Scientist: A tryptophan on a loop marks this site on bacterial thioredoxin, and our binder is an antibody Fv.

The target is MAVEYTDANFKEKVLDSEKLTMVDFWAEWCGPCRAIGPVVEELSKEYNGSVNIGKVNVDQNPQLSINYGITSIPAIIFVKGGKVVDKLVGAQPKSNFVKKIEALK

The starting design is VH: QVQLVQSGAEVKKPGASVKVSCKASGYTFDFLAMHWVRQAPGQGLEWMGRILLQSGSPKYAPRLQDRVTMTRDTSTSTVYMELSSLRSEDTAVYYCARDDDLSPDYWGQGTTVTVSS VL: DVVMTQSPLSLPVTLGQPASISCKSSQSLRTGIGKSLLNWFQQRPGQSPRRLIYWASKRASGVPDRFSGSGSGTDFTLKISRVEAEDVGVYYCMQSKPDPPTFGQGTRLEIK

This is the structural model for those sequences.
Amino acid sequence: MAVEYTDANFKEKVLDSEKLTMVDFWAEWCGPCRAIGPVVEELSKEYNGSVNIGKVNVDQNPQLSINYGITSIPAIIFVKGGKVVDKLVGAQPKSNFVKKIEALK
Amino acid sequence: QVQLVQSGAEVKKPGASVKVSCKASGYTFDFLAMHWVRQAPGQGLEWMGRILLQSGSPKYAPRLQDRVTMTRDTSTSTVYMELSSLRSEDTAVYYCARDDDLSPDYWGQGTTVTVSS
Amino acid sequence: DVVMTQSPLSLPVTLGQPASISCKSSQSLRTGIGKSLLNWFQQRPGQSPRRLIYWASKRASGVPDRFSGSGSGTDFTLKISRVEAEDVGVYYCMQSKPDPPTFGQGTRLEIK
Repeated sequence: MAVEYTDANFKEKVLDSEKLTMVDFWAEWCGPCRAIGPVVEELSKEYNGSVNIGKVNVDQNPQLSINYGITSIPAIIFVKGGKVVDKLVGAQPKSNFVKKIEALK
Repeated sequence: QVQLVQSGAEVKKPGASVKVSCKASGYTFDFLAMHWVRQAPGQGLEWMGRILLQSGSPKYAPRLQDRVTMTRDTSTSTVYMELSSLRSEDTAVYYCARDDDLSPDYWGQGTTVTVSS
Repeated sequence: DVVMTQSPLSLPVTLGQPASISCKSSQSLRTGIGKSLLNWFQQRPGQSPRRLIYWASKRASGVPDRFSGSGSGTDFTLKISRVEAEDVGVYYCMQSKPDPPTFGQGTRLEIK
């Protein structure tokens, strides 16, 4: 299940975590984000317990967008040890997400 | 170069249906959406809906959702809009417009649909 | 639905003079990534609409630099620095943030 990350919970659920976290930045008005949403949900189920996978609605959480320089969506960041370790911008096939996760976990 | 070529003018009676086609060329037929927008004589623009070209998933204006159907054929790069139960107020020019993930950028030439008894 | 209100609805302009068109939305069009999802279109007589501006202020490719857009949130303006004969037509604003996308009523620009 993809976790909903917010300005309020990001530190506890992402930055303080020992696990790799994949974060999907999205908005209702973003057409390509809708194509990625099902992929992110599939991955959250497949990696449940080993990799944190969640999403940030940029319209509800503008501070996270500012903090991570998100000026175009969809955007995916990978966080480990409290730091961004990789990023994907734009719609991507599922295999590209899997390659990143496997390389970083 | 992006081109959107629509099917020809139609004259219909009330209660009939019309299906307008929009053939696209000059760009990748994925991750983009096609909008349909109509303009009644002497009036402004009214958004009817859009269809995501990769998935075929449509979104319709609430006022029209019971009467409009949008489909696409990826093999021919063609999008279709069908409006059923036509009324005289459906008389309009119907445009398709490509969405480049920012907003509608290239518009078809328009298809005049006239509904009269 | 977001209501888009344009003013004026009719705009007679002398050739070579500036023109300004206002568009106001009933709710904010600002996004969490710092863009306002407000678009401007031009429809010349007998032609399809043409995109002029997206993200409130970005000129679309091939649009002359005499066209500029400004504003954020709920108040937006399209300006033409020096009106030319080819600028005759109807100008529409459109919001593309919440569904359904909605248009302003249009502003008819005429040469007087």

Colleague: That tryptophan is W29. Every structure here is predicted, and every effect comes from a computed assessment of the interface, not a measurement. Binder residues carry VH or VL and are numbered sequentially along each chain; the rest are the target's.

Scientist: VH F31 rests against A35 and A91, while VL S96 grazes W29. Can you help me understand how VH F31→E/VL S96→R affects recognition?

Colleague: Predicted recognition improves, making this mutant our baseline. VH E31 has no stable contact and VL R96 only grazes W29, so the contacts don't explain the gain.

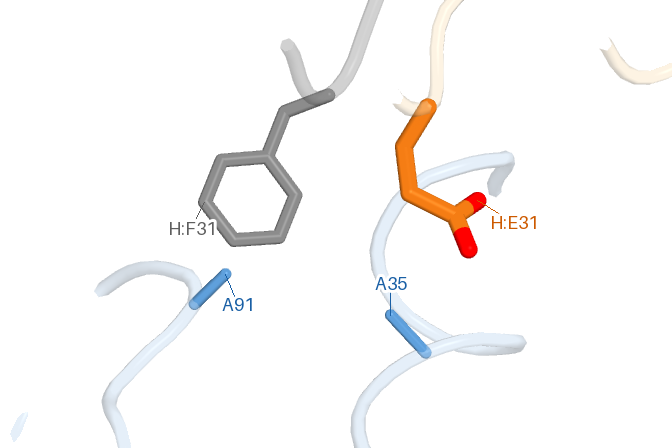
VH F31→E near A35 and A91, with the old side chain gray, the new one orange and target residues blue. Dashes in these pictures mark polar contacts in a single prediction; some don't hold up in repeat predictions, and the text doesn't count them.

Scientist: VH E31 has no partner, and VH L52 lies against R34. True or false: VH E31→F/VH L52→D boosts affinity.

Colleague: True, predicted affinity goes up, and both swaps stay. VH F31 regains A35 and A91, and VH D52 forms a salt bridge with R34. VH D101 and VL R96 gain hydrogen bonds to the backbones of G31 and W29, respectively. Charge pairing and nonpolar packing could both contribute.

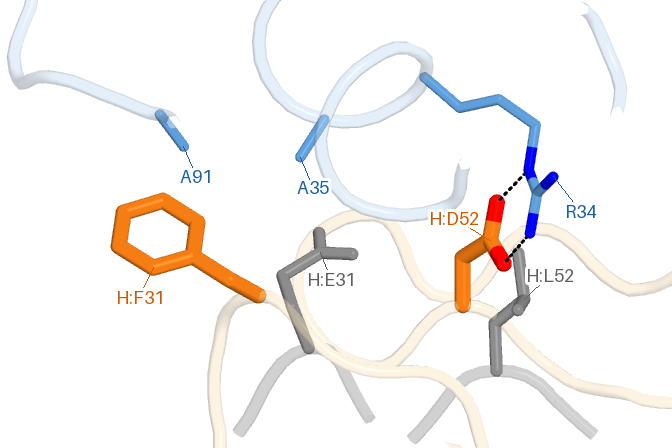
VH E31→F/VH L52→D with R34, A35 and A91.

Scientist: VL T31 sits against W29, and the VL G32 backbone hydrogen-bonds to D59. Tell me what VL T31→S/VL G32→S does to affinity.

Colleague: It lowers predicted affinity sharply. The binder has no reliable placement, and this pair alone can't show which swap is responsible.

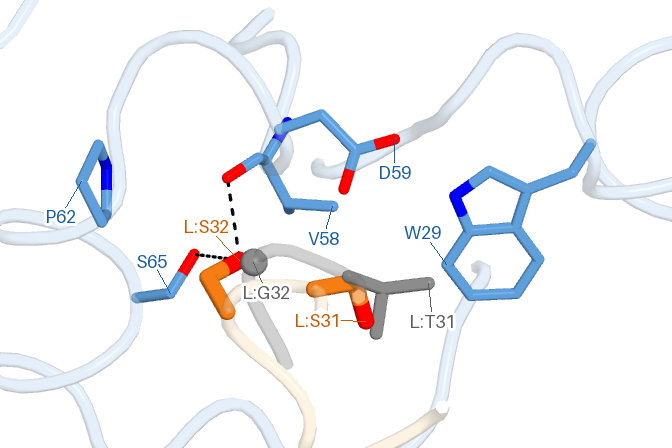
VL T31→S/VL G32→S with W29, V58, D59, P62 and S65.

Scientist: VH R50 is near R34, another positive charge. Does VH R50→K/VL G32→E, which also changes D59's partner, outperform the baseline?

Colleague: No, it is predicted to underperform badly. No dependable pose emerges, so there are no new contacts to interpret.

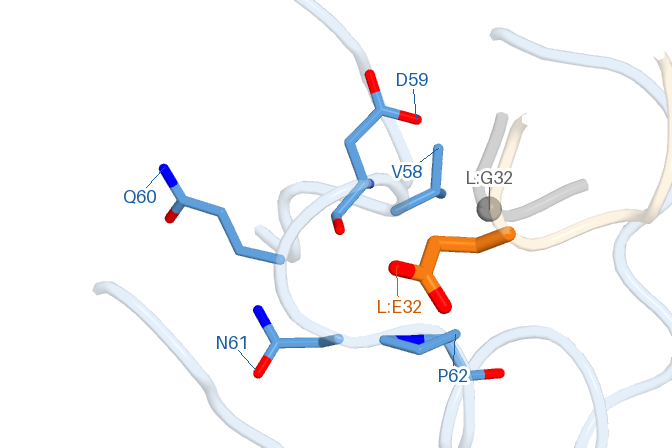
VL G32→E overlaid on the baseline pose, near V58, D59 and P62.

Scientist: How does VL G32→E alone, at that D59 contact, affect recognition?

Colleague: Modelled recognition suffers greatly, again without a settled pose. Glutamate is enough to do the damage, perhaps by crowding the loop against the target.

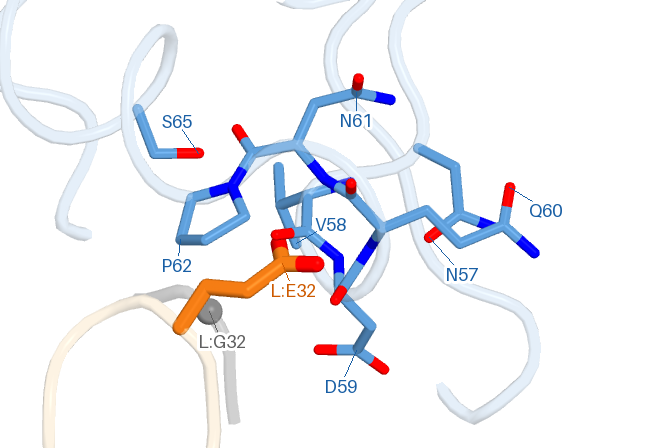
VL G32→E overlaid on the baseline pose, near N57, D59, P62 and S65.

Scientist: VL K97 brushes W29 and D59. True or false: changing it along with the glycine, as VL G32→E/VL K97→V, boosts affinity.

Colleague: False; expected affinity drops steeply, and the placement is uncertain. Valine doesn't rescue the glutamate.

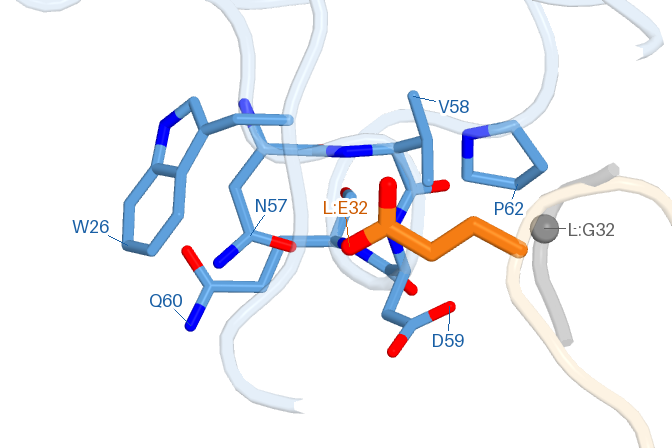
VL G32→E overlaid on the baseline pose, near W26, V58, D59 and P62.

Scientist: What does VL K97→L do to affinity, given how lightly the lysine touches W29 and D59?

Colleague: It lowers it greatly in the prediction. Leucine packs against W29, but VH F31 loses A91 and VL R96 loses its bond to the W29 backbone. The added packing may come at the expense of the fit elsewhere.

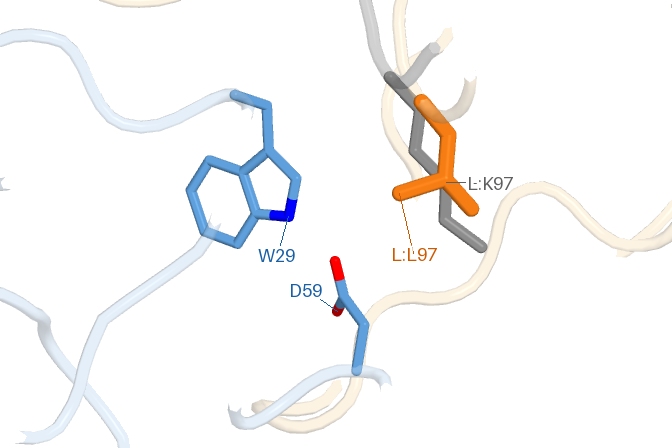
VL K97→L with W29 and D59.

Scientist: VH L102 makes no lasting target contact. Does VH L102→G outperform the baseline?

Colleague: Yes, it is predicted to bind better and becomes the baseline. Glycine makes no steady contact either, but VL W55 now meets W29, while VH D101 releases G31 and P32. Removing bulk or adding flexibility may let this loop settle differently.

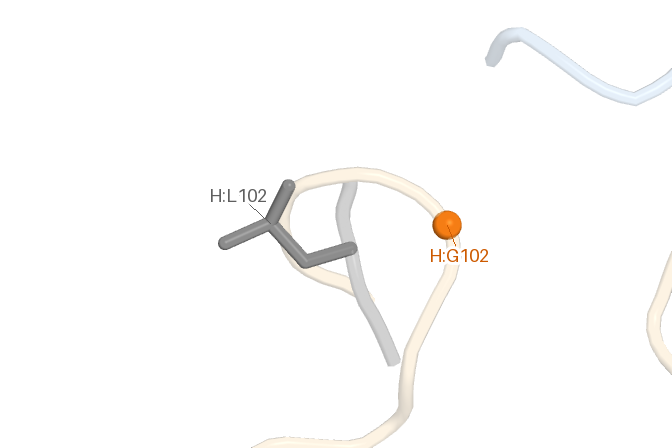
VH L102→G, with no target residue close enough to draw.

Scientist: Help me understand how VL G32→S, at the backbone bond to D59, affects recognition by itself.

Colleague: Predicted recognition suffers severely, with no trustworthy pose. Even a small, neutral side chain is costly, which suggests tight space or a backbone shape that favors glycine.

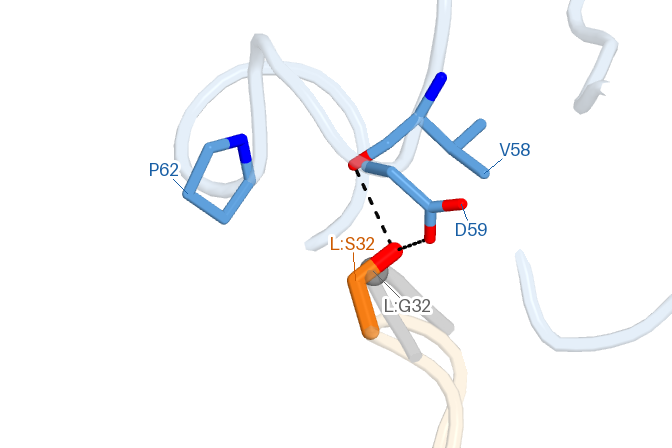
VL G32→S with V58, D59 and P62.

Scientist: True or false: VL K97→D, reversing the charge that skims W29 and D59, boosts affinity.

Colleague: False; computed affinity falls sharply. Aspartate contacts W29 but sits near D59, which probably repels it. VH R50 trades R34 for a salt bridge with E28, VH F31 loses A91 but gains a backbone hydrogen bond to R34, and VH G102 bonds backbone to backbone with W29. The new bonds apparently don't compensate.

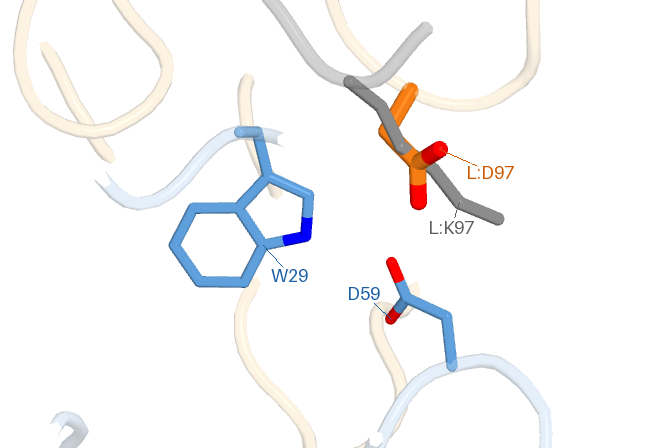
VL K97→D with W29 and D59.

Scientist: VH D52 pairs with R34, and VL L37 leans on W29. Tell me what VH D52→N/VL L37→I does to affinity.

Colleague: It lowers predicted affinity a great deal. VL I37 still packs against W29, but VH N52 scarcely reaches R34. The lost salt bridge is a plausible cause, though isoleucine's different branching may also matter.

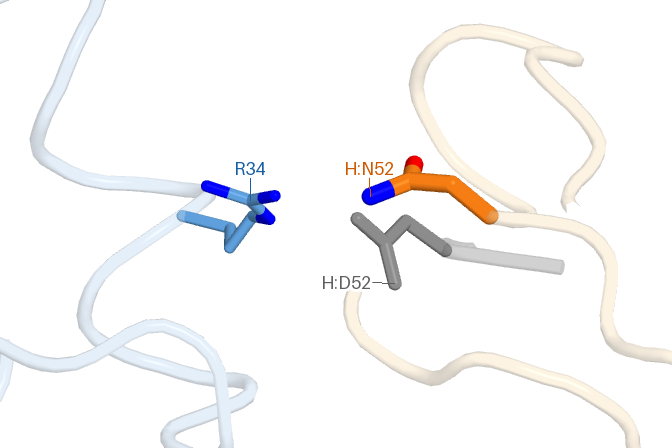
VH D52→N with R34.

Scientist: Does VL T31→S alone, where threonine rests on W29, outperform the baseline?

Colleague: No, it underperforms in the prediction. Serine only brushes W29 and D59, although VL R96 gains packing on W29. Threonine's methyl group probably helps cover the ring.

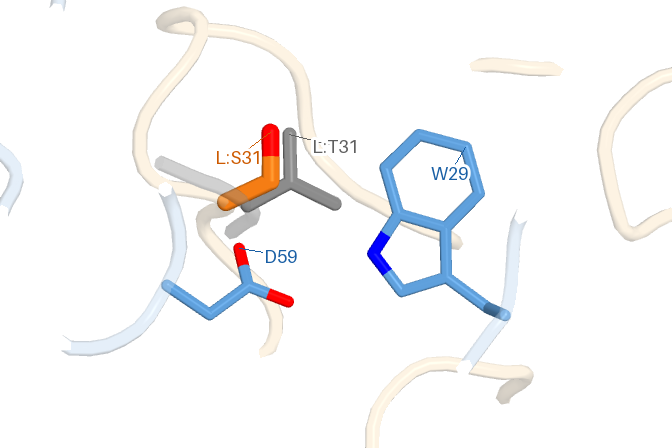
VL T31→S with W29 and D59.

Scientist: VL R96 hydrogen-bonds to the W29 backbone. I wonder how VL R96→N affects recognition.

Colleague: Predicted recognition looks essentially the same, so the baseline keeps arginine. Asparagine just grazes W29, while the VL G32 backbone gains a hydrogen bond to S65, possibly offsetting the loss.

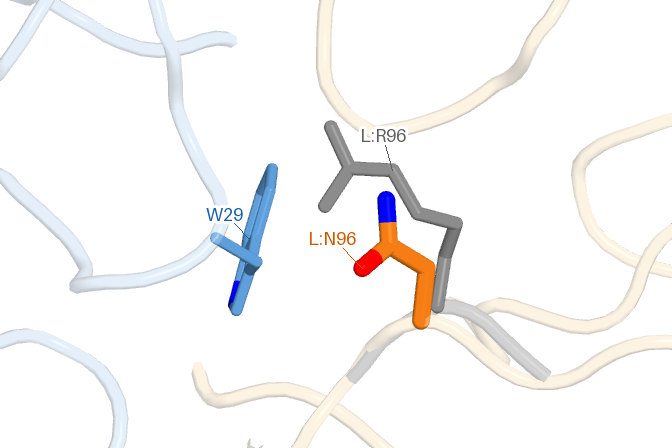
VL R96→N with W29.

Scientist: VH D52 bridges to R34, and VL K97 lightly touches W29 and D59. True or false: VH D52→E/VL K97→R boosts affinity.

Colleague: False; modelled affinity goes far down. VH E52 keeps the bridge and VL R97 packs and forms another with D59, while VH R50 stops packing against R34. These contacts don't readily explain so large a drop, and neither swap is isolated.

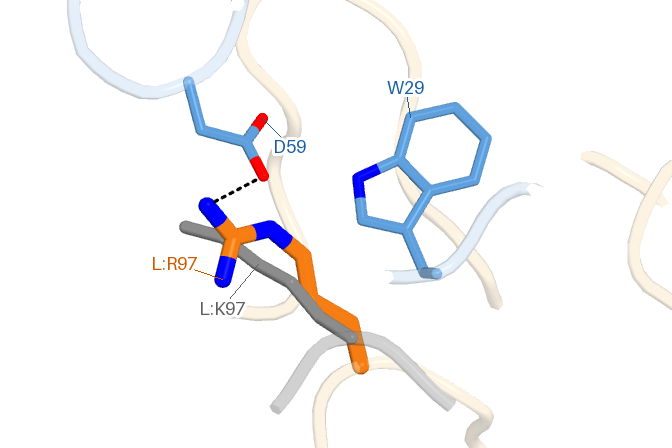
VL K97→R with W29 and D59.

Scientist: What does VL G32→K/VL R96→Y do to affinity? The old residues hydrogen-bond to D59 and W29, respectively.

Colleague: It lowers expected affinity sharply and leaves the pose unresolved. Losing glycine is the likely cause, given the single swaps there, but tyrosine could contribute.

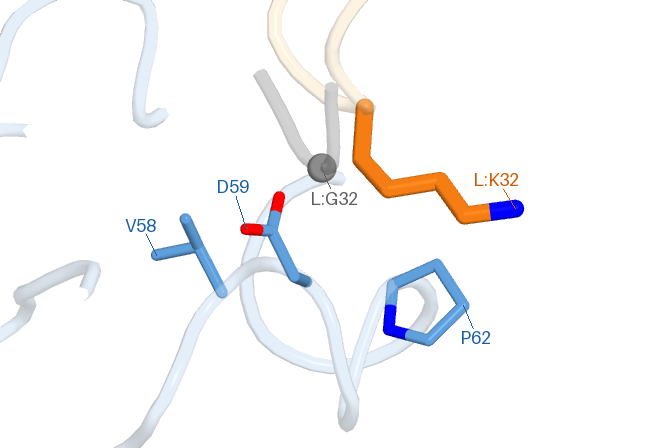
VL G32→K with V58, D59 and P62.

Scientist: Beside the glycine's bond to D59, VL I33 nestles among W29, V58, I70 and T71. Does VL G32→D/VL I33→N outperform the baseline?

Colleague: No, predicted binding is far worse, with no convincing placement. The mutant removes glycine and puts a polar group at a largely nonpolar patch; either could hurt.

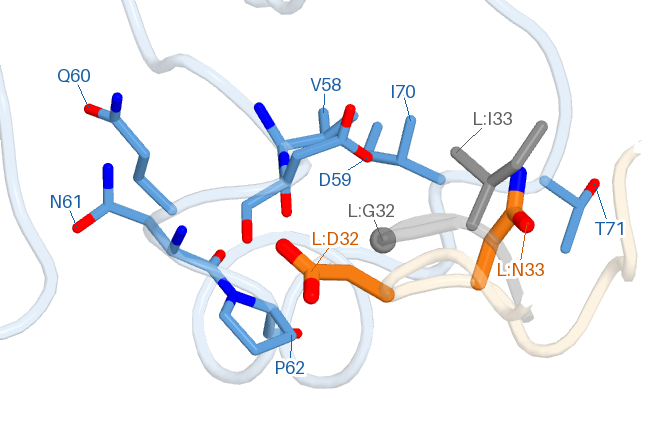
VL G32→D/VL I33→N overlaid on the baseline pose, near V58, D59, I70 and T71.

Scientist: VL T31 lies on W29, and VL K35 just reaches T71. How does VL T31→K/VL K35→V affect recognition?

Colleague: Computed recognition suffers greatly. VL K31 keeps W29 and forms a salt bridge with D59, VL V35 meets W29, and VL I33 adds S72 and I73. But the pose shifts, with VH F31 leaving A91 and VH R50 leaving R34. The VL gains may cost the fit of VH.

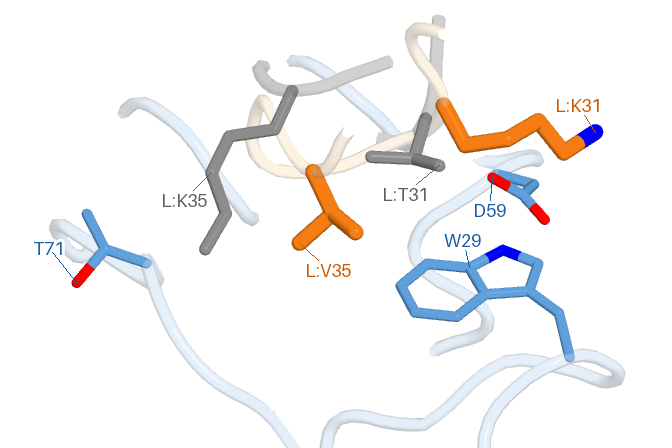
VL T31→K/VL K35→V with W29, D59 and T71.

Scientist: Which design ranks highest overall?

Colleague: The one carrying VH L52→D/VH L102→G/VL S96→R. Its interface is confidently modelled, and its predicted binding is far better than the start's.

Its sequence is VH: QVQLVQSGAEVKKPGASVKVSCKASGYTFDFLAMHWVRQAPGQGLEWMGRIDLQSGSPKYAPRLQDRVTMTRDTSTSTVYMELSSLRSEDTAVYYCARDDDGSPDYWGQGTTVTVSS VL: DVVMTQSPLSLPVTLGQPASISCKSSQSLRTGIGKSLLNWFQQRPGQSPRRLIYWASKRASGVPDRFSGSGSGTDFTLKISRVEAEDVGVYYCMQRKPDPPTFGQGTRLEIK

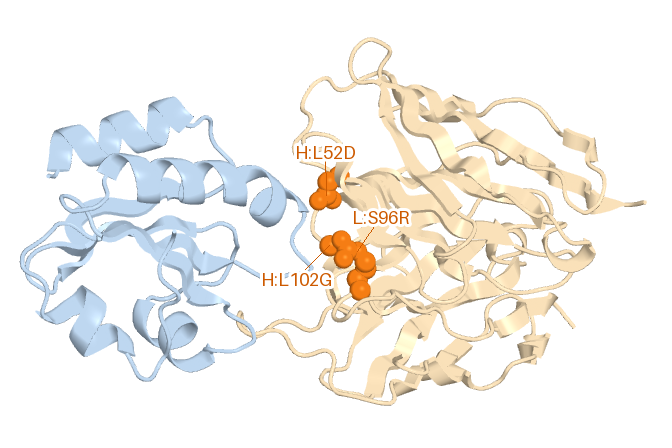
The final complex, with the target pale blue, the binder pale orange and side chains that differ from the start as orange spheres.

Scientist: So what does this target want from a binder?

Colleague: The predictions favor surrounding W29 with nonpolar surfaces from VL T31, VL I33, VL L37 and VL W55, with the isoleucine also reaching V58, I70 and T71. They favor glycine at VL 32, its backbone bonded to D59, and lysine at VL 97, despite its light contact. Arginine and asparagine do about equally well at VL 96. On the other chain, the preferred design pairs VH D52 with R34, rests VH F31 on A91 and has glycine rather than leucine at VH 102.

They argue against any of the side chains tried at VL 32, trimming VL T31 to serine, or putting leucine or aspartate at VL 97. Extra contacts are no guide by themselves: the mutants that add a salt bridge to D59 also lose VH packing on R34, and both are predicted to bind far worse.